The target is mitochondrial succinate dehydrogenase assembly factor 2, a protein that helps succinate dehydrogenase acquire its flavin cofactor. The binder is a nanobody, and both chains are numbered sequentially, without an antibody numbering scheme.

Target sequence: FPNYKERQNEEPEDLKARLVYQSRKRGTLEIGLLLSTFASKFLPTMTDEQLKDYDQLINKPGNEWDLYYWIIGSKPTPDEFNTPVMTLLRTFAMNEQKELRITQPALEEK

Starting nanobody: QVQLQESGGGLVQAGGSLRLSCAASGSTIRKHLIGWYRQAPGKQREFVAISYTGNIMYAGSVKGRFTISRDNAKNTVYLQMNSLEPEDTAVYYCNVIVGRDSYWGQGTQVTVSA

Structure prediction before any mutation:
């Protein structure tokens, strides 16, 4: 099952540019907005290790909706993807949702 | 095993300041994701601040008033809380993530009186 392949000898700036592009090119508006805003804010100061983790996180899952459900907490995150970058991304997603609710009427069920 | 111990909580007047400390043992905090969370009575634990290798994020309710920092030589995480409001009253918890493991302290009470 060779679905994901790491880029070899990719320069850090090319890696960042590719990940920004891939964050914006998603199959749904929800995931694209989340990942593009996250990438804009955090990729510029990520270490190479963090960029590699992000690369795997957004490119390795076979189902884009599973990635979204892991981030918002609707499904358990597989151990493979449960890294500090996922924690940063999950926290960012939840923090952005709070800010949107402050500007819009919203109800929380349960 | 990483162990975290918070201190520096207490009772303070609105508008005042407190500095929370979180001493870590069992692993260095250098290069790890560190964070502060809080839980008010009857509410779920909520995010306050995260720091991960120069990436810092604050909850909107504390941005501009609270500052997370670390001192790697003392293996200690700090939360400087300025312009405190009664709504900041909560138990504050320190968090460190090492690999896939999340470690929490026992919490320190912060009470802000009007």
């Amino acid at each position: 099952f060779p679905n994901y392949k790491e880029r070899q000898n990719e320069e850090p700036e090319d890696l960042k540019a590719r990940l920004v592009y891939q964050s914006r090119k998603r199959g749904t508006l929800e995931i694209g907005l989340l990942l593009s805003t996250f990438a804009s804010k955090f990729l510029p100061t990520m270490t190479d290790e963090q960029l590699k983790d992000y690369d795997q996180l957004i490119n390795k899952p076979g189902n884009e909706w599973d990635l979204y459900y892991w981030i918002i907490g609707s499904k358990p995150t597989p151990d493979e993807f449960n890294t500090p970058v996922m924690t940063l991304l999950r926290t960012f997603a939840m923090n952005e949702q709070k800010e949107l609710r402050i500007t819009q009427p919203a109800l929380e069920e349960k | 095993q990483v162990q975290l111990q918070e201190s520096g909580g207490g009772l303070v007047q609105a508008g005042g300041s407190l500095r929370l400390s979180c001493a870590a043992s069992g692993s260095t905090i250098r290069k790890h994701l560190i964070g502060w969370y809080r839980q008010a009575p009857g509410k779920q634990r909520e995010f306050v601040a995260i720091s991960y290798t120069g990436n810092i994020m604050y909850a909107g309710s504390v941005k501009g008033r609270f500052t997370i920092s670390r001192d790697n030589a003392k293996n200690t995480v700090y939360l400087q809380m300025n312009s405190l409001e009664p709504e900041d009253t909560a138990v504050y918890y320190c968090n460190v993530i090492v690999g896939r493991d999340s470690y929490w302290g026992q919490g320190t009470q912060v009470t802000v009186s009007a």

The site is largely helical. It includes the target's F42, T45 and Q50, a stretch from P84 to N95, and the neighbouring D79. All structures and outcomes here are computed predictions, not measurements. Each variant is built on, and compared with, the working design, the best one so far.

## Variant 1

Problem: What does T53G/I97K, in CDR2 and CDR3, do to the starting nanobody?

Solution: Predicted affinity increases. G53 gives up threonine's hydrogen bond to the target's Q50. Where I97 met only the target's T87, the longer K97 also lies against T83 and P84, which may outweigh that loss. Both substitutions enter the working design.

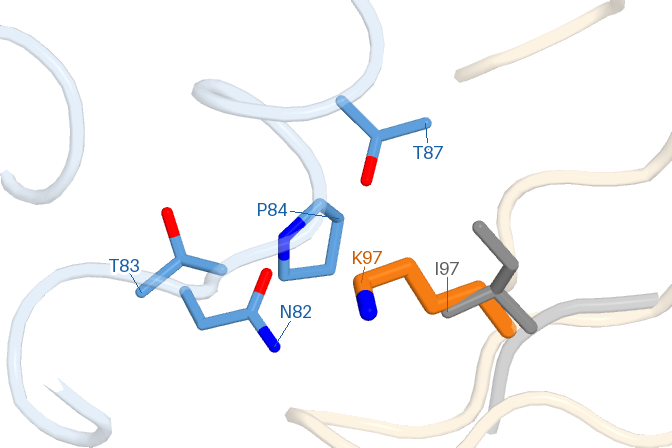
I97K beside the target's N82, T83, P84 and T87, with the old side chain gray, the new one orange and target residues blue. Throughout, dashed lines are the polar contacts of just the one model drawn; some don't hold up in repeat predictions, and the text doesn't count them.

## Variant 2

Problem: How does L33I/G99Y, in CDR1 and CDR3, affect binding?

Solution: It is predicted to weaken binding greatly, and no reliable bound arrangement emerges. In the working design, L33 rests on the target's P84 and T87, while G99 skims N82 through P84. Isoleucine's earlier branch or tyrosine's bulk could disturb that fit.

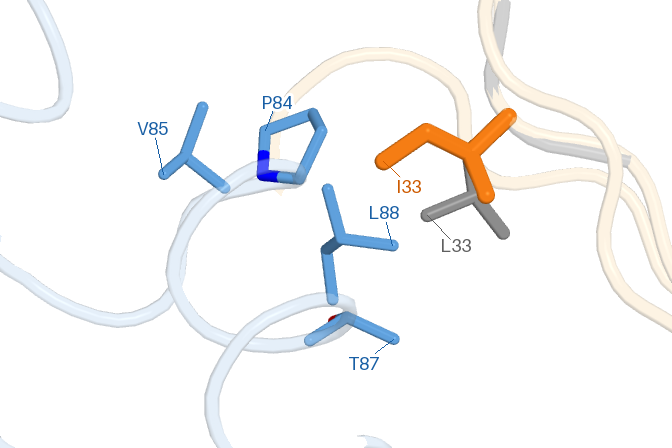
L33I, overlaid on the earlier pose, near the target's P84, V85, T87 and L88.

## Variant 3

Problem: What follows from I50T/G53A/N55G in CDR2 together with R100K in CDR3?

Solution: Predicted affinity decreases. T50 loses isoleucine's contact with the target's T91, and G55 loses asparagine's packing against F42 and hydrogen bond to T45. These losses seem to outweigh new hydrogen bonds, including those from A53 to the target's T45 and from K100 to the backbone of D79.

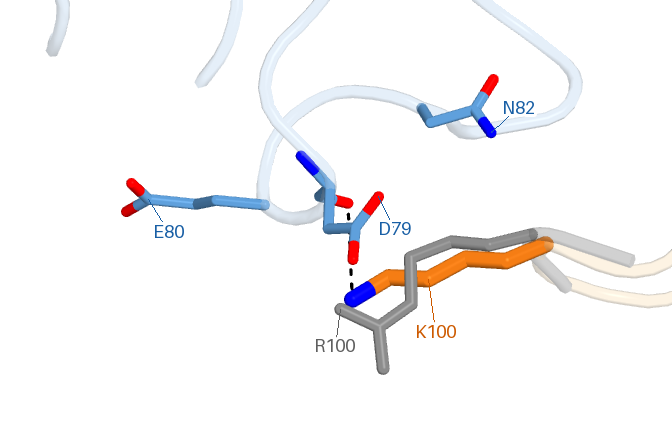
R100K beside the target's D79, E80 and N82.

## Variant 4

Problem: How does the CDR3 pair K97Y/R100M fare?

Solution: The pair is expected to reduce affinity sharply, leaving the binder's placement uncertain. K97 had lain along the target's T83, P84 and T87, and R100 against D79. Removing both positive charges near an acidic patch may hurt, as may a rigid ring at 97.

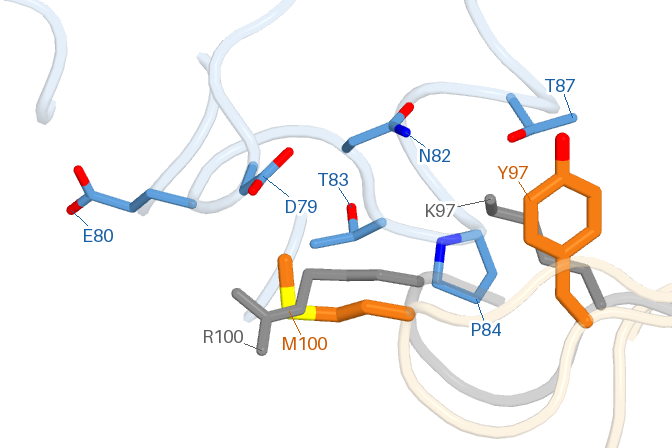
K97Y/R100M near the target's D79, E80, N82, T83, P84 and T87.

## Variant 5

Problem: What happens when I50Y/M57Y puts two aromatic rings into CDR2?

Solution: The change is predicted to destabilize the complex severely. Y50 keeps contact with the target's T91 and hydrogen-bonds to the L88 backbone. Y57 retains methionine's contacts with the target's F42 and F92 and bonds to N95 and E96, but leaves T91. The binder's Y52 also loses the target's V85. The added bonds make the penalty hard to explain, though the rings may fit this surface less well than aliphatic chains.

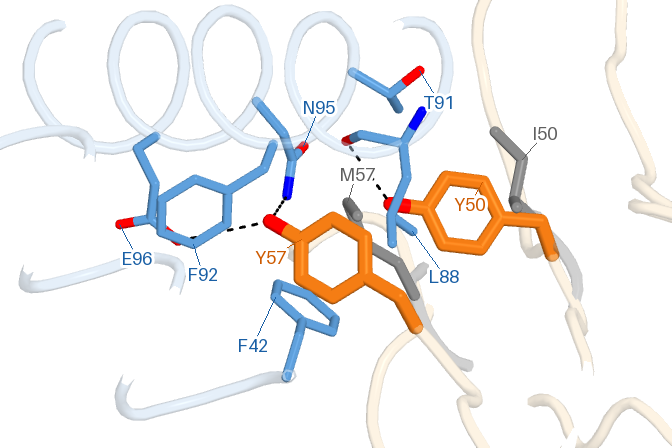
I50Y/M57Y with the target's F42, L88, T91, F92, N95 and E96.

## Variant 6

Problem: What is the effect of L33I/Y52P, in CDR1 and CDR2?

Solution: It is predicted to be strongly deleterious, and the model finds no convincing docking. L33 and Y52 had shared the target's P84, with Y52 also covering Q50 and V85. Proline removes that broad ring and restricts the backbone, although L33I may contribute too.

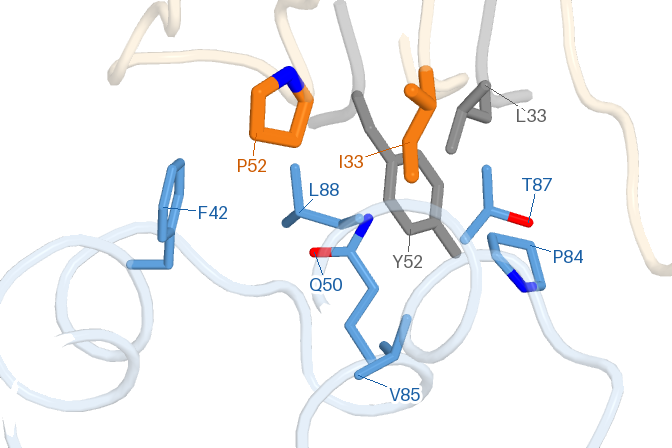
L33I/Y52P near the target's F42, Q50, P84, V85, T87 and L88.

## Variant 7

Problem: How does G53R/M57V/Y58F in CDR2, with K97R in CDR3, compare?

Solution: Predicted affinity decreases steeply, with no dependable structure of the complex. Valine may be too short to span the target's F42, T91 and F92 as M57 does, and arginine may crowd the space by T45 and Q50. Y58F and K97R alter residues that met the target's N95 and T83–T87 region, respectively, so the cause stays open.

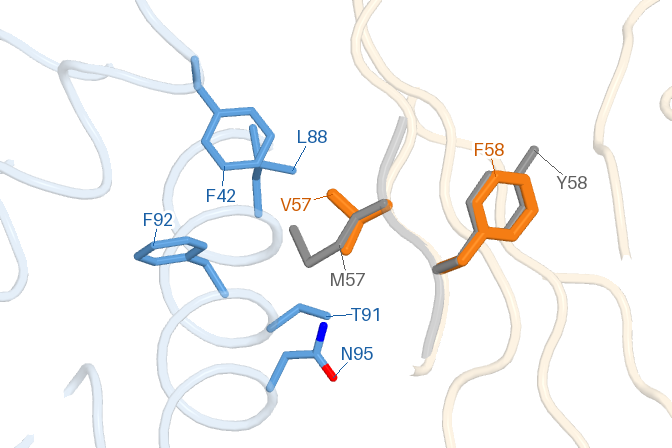
M57V/Y58F, overlaid on the earlier pose, near the target's F42, L88, T91, F92 and N95.

## Variant 8

Problem: What do Y52F/N55Q/Y58F in CDR2 and K97N in CDR3 do together?

Solution: They are predicted to weaken binding markedly. F52 loses the target's V85, Q55 loses the hydrogen bond to T45, and F58 no longer makes a backbone bond to N95. The shorter N97 only brushes the target's T87, and the binder's R100 leaves D79. These modest chemical changes appear to loosen the whole interface.

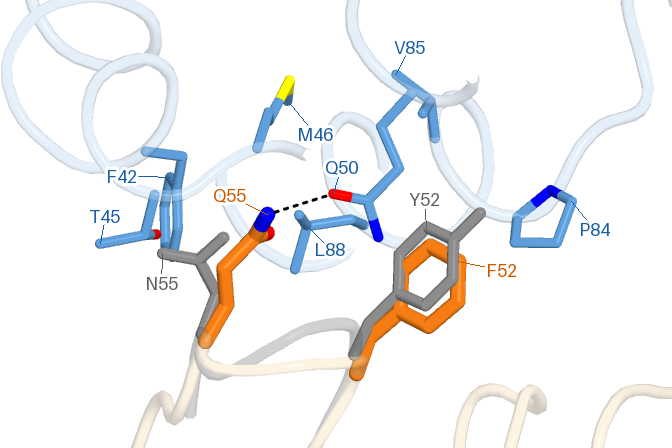
Y52F/N55Q with the target's F42, T45, M46, Q50, P84, V85 and L88.

## Variant 9

Problem: What comes of L33R/I50R/N55A/G99L, spread across all three CDRs?

Solution: The set is expected to reduce affinity drastically, and the binding mode is unresolved. L33 and I50 had covered the target's P84, T87 and T91, an uncharged surface where arginines are probably costly to bury. Alanine also lacks N55's side-chain bonding group, and leucine adds bulk where G99 skimmed the target.

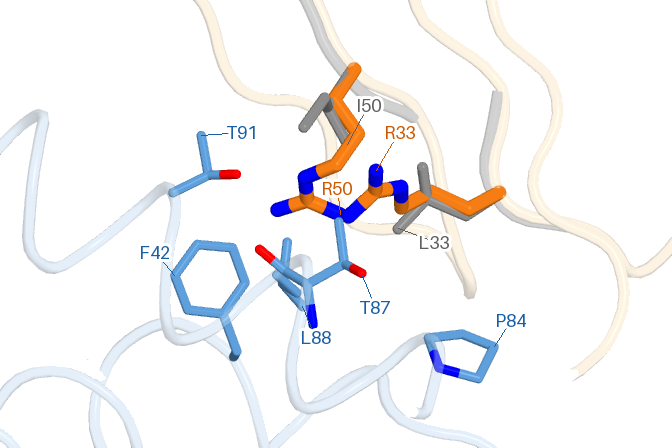
L33R/I50R, overlaid on the earlier pose, near the target's F42, P84, T87, L88 and T91.

## Variant 10

Problem: How does N55I/R100H, in CDR2 and CDR3, change the complex?

Solution: It is predicted to stabilize the complex. I55 trades the hydrogen bond to the target's T45 for nonpolar contact with M46 and L88, while keeping F42. H100 extends beyond the target's D79 to E80, N82 and T83, with hydrogen bonds to D79 and N82. The binder's L33 and Y52 now reach the target's L88, and K97 bonds to N82, although Y52 loses V85. Either substitution could drive the gain, and both join the working design.

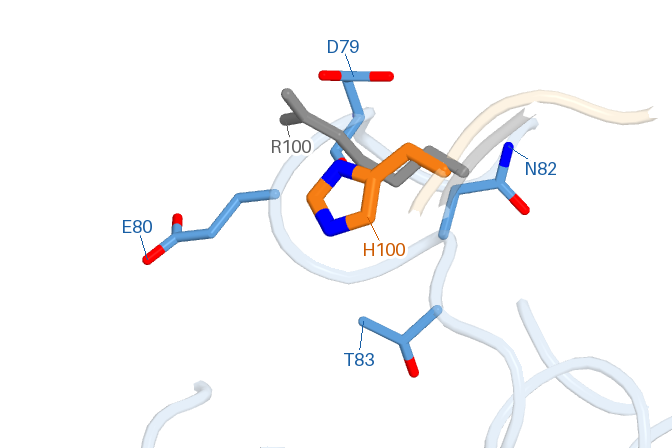
R100H beside the target's D79, E80, N82 and T83.

## Variant 11

Problem: What does L33W/I55T, in CDR1 and CDR2, do?

Solution: Predicted affinity decreases greatly, and the binder cannot be placed with confidence. Tryptophan may overfill L33's place against the target's P84, T87 and L88. Threonine brings a hydroxyl to where I55 met the target's hydrophobic F42, M46 and L88.

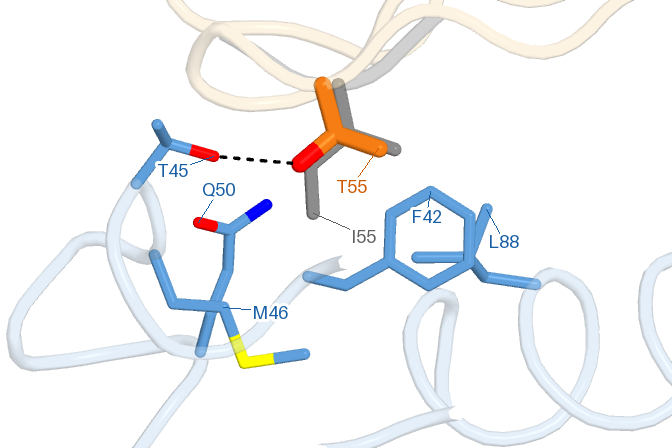
I55T near the target's F42, T45, M46, Q50 and L88.

## Variant 12

Problem: How does L33Q/Y52R, in CDR1 and CDR2, fare?

Solution: It is predicted to be highly deleterious, with no trustworthy bound model. L33 and Y52 had both covered the target's P84 and L88, and Y52 made a backbone hydrogen bond to Q50. An amide and a charged group probably suit that nonpolar patch poorly.

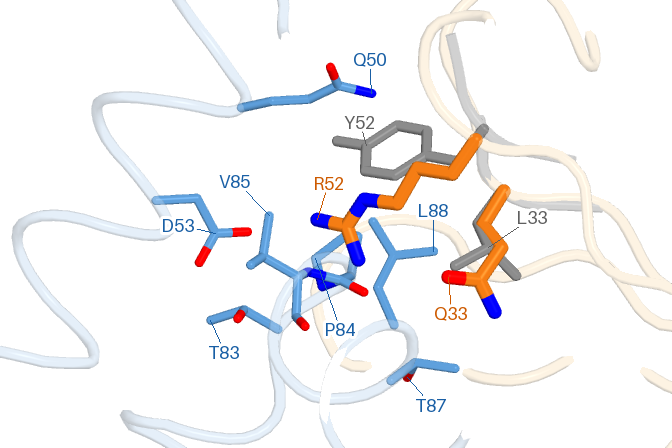
L33Q/Y52R, overlaid on the earlier pose, near the target's Q50, P84, T87 and L88.

## Variant 13

Problem: What results from H32F/G54L/K97Q/H100R, which alters all three CDRs?

Solution: The combination is expected to enhance affinity. L54 reaches the target's T45, which glycine did not. K97 had bonded to the target's N82, whereas Q97 hydrogen-bonds to the N82 and T83 backbone and to T87, plausibly because an amide can both donate and accept. R100 loses histidine's hydrogen bonds but stays against the target's D79 and E80. Position 32 has no steady contact before or after. All four substitutions carry forward, with their separate effects unknown.

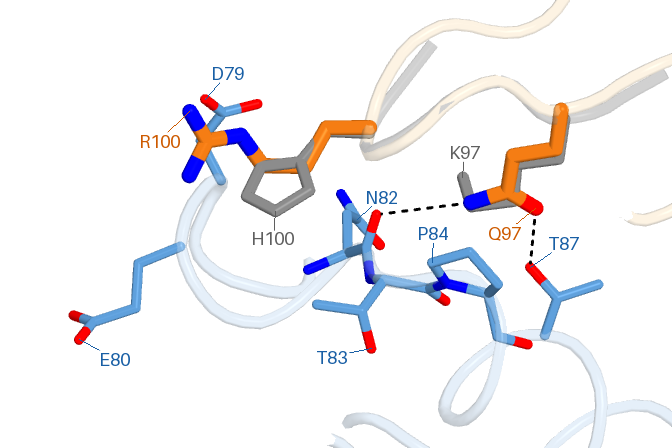
K97Q/H100R with the target's D79, E80, N82, T83, P84 and T87.

## Variant 14

Problem: What is the effect of V98P/G99S in CDR3?

Solution: It is predicted to be neutral. P98 grazes the target's P84, where valine had no steady contact, and S99 skims N82 through P84 as glycine did. The binder's R100 gains a hydrogen bond to the target's E80 backbone without evident benefit. The working design is unchanged.

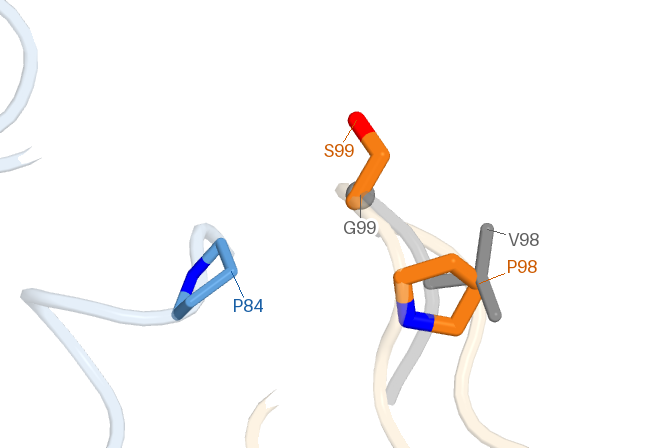
V98P/G99S beside the target's P84.

## Variant 15

Problem: How does L33I in CDR1, with G53A/I55L/Y58T in CDR2, affect binding?

Solution: It is predicted to weaken binding substantially. I33 loses the target's L88, and T58 loses the backbone bond to N95. The binder's L54 leaves the target's T45, and Q97 no longer bonds to N82 or T83. A53 changes little, and L55's added contact with the target's T45 and Q50 apparently cannot compensate.

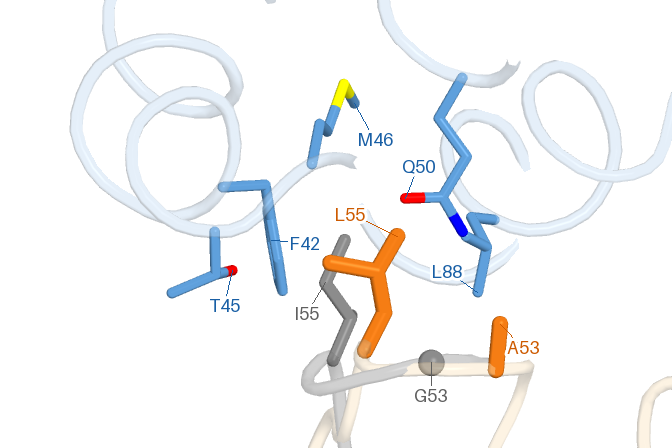
G53A/I55L with the target's F42, T45, M46, Q50 and L88.

## Variant 16

Problem: What follows from L33Q/Y52H/Y58D/R100Y, across all three CDRs?

Solution: The set is predicted to destabilize the complex severely, and no credible docking emerges. Q33 and H52 are more polar than the residues that covered the target's P84 and L88. D58 replaces the tyrosine whose backbone bonded to the target's N95, and Y100 removes a positive charge beside D79 and E80. Any of these could contribute.

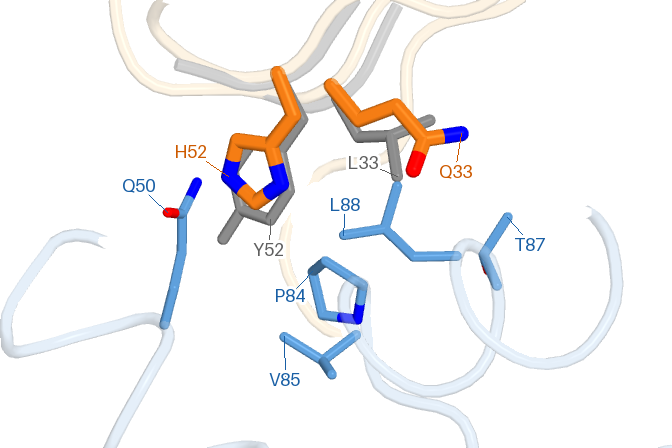
L33Q/Y52H, overlaid on the earlier pose, near the target's Q50, P84, V85, T87 and L88.

## What the predictions favor

Variant 13 is the best design overall, differing from the start by H32F/T53G/G54L/N55I/I97Q. Its interface is confidently modelled, and its predicted affinity is far higher than the starting nanobody's.

Final nanobody: QVQLQESGGGLVQAGGSLRLSCAASGSTIRKFLIGWYRQAPGKQREFVAISYGLIIMYAGSVKGRFTISRDNAKNTVYLQMNSLEPEDTAVYYCNVQVGRDSYWGQGTQVTVSA

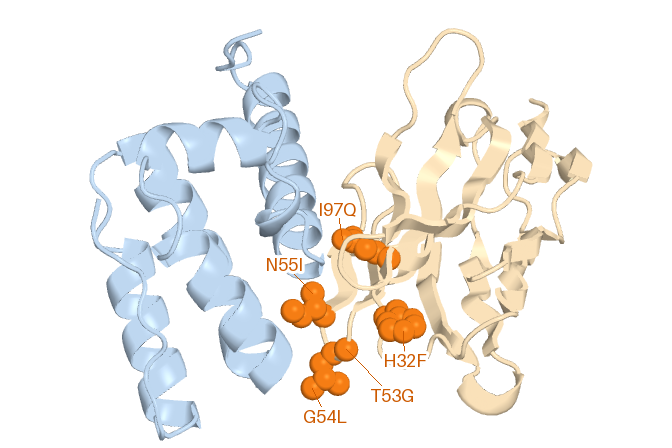
The final complex, with the target pale blue, the binder pale orange and side chains that differ from the start as orange spheres.

The predictions favor a fitted nonpolar centre. The binder's L33 and Y52 cover the target's P84 and L88, while its F47, I50 and M57 meet T91. Binder residues I55 and M57 engage the hydrophobic patch around the target's F42, and L54 adds contact with T45.

Polar contacts are favored at the edges: glutamine at binder position 97 for the target's N82, T83 and T87, arginine or histidine at 100 beside D79 and E80, and Y58 for its backbone bond to N95. Positions 98 and 99 tolerate proline and serine together.

Every variant that replaces L33, I50, Y52, M57 or Y58 lowers predicted affinity, although none is changed alone. The predictions therefore favor keeping these residues, and avoiding charge, extra bulk or shortened side chains in the centre, even when a substitution offers new hydrogen bonds.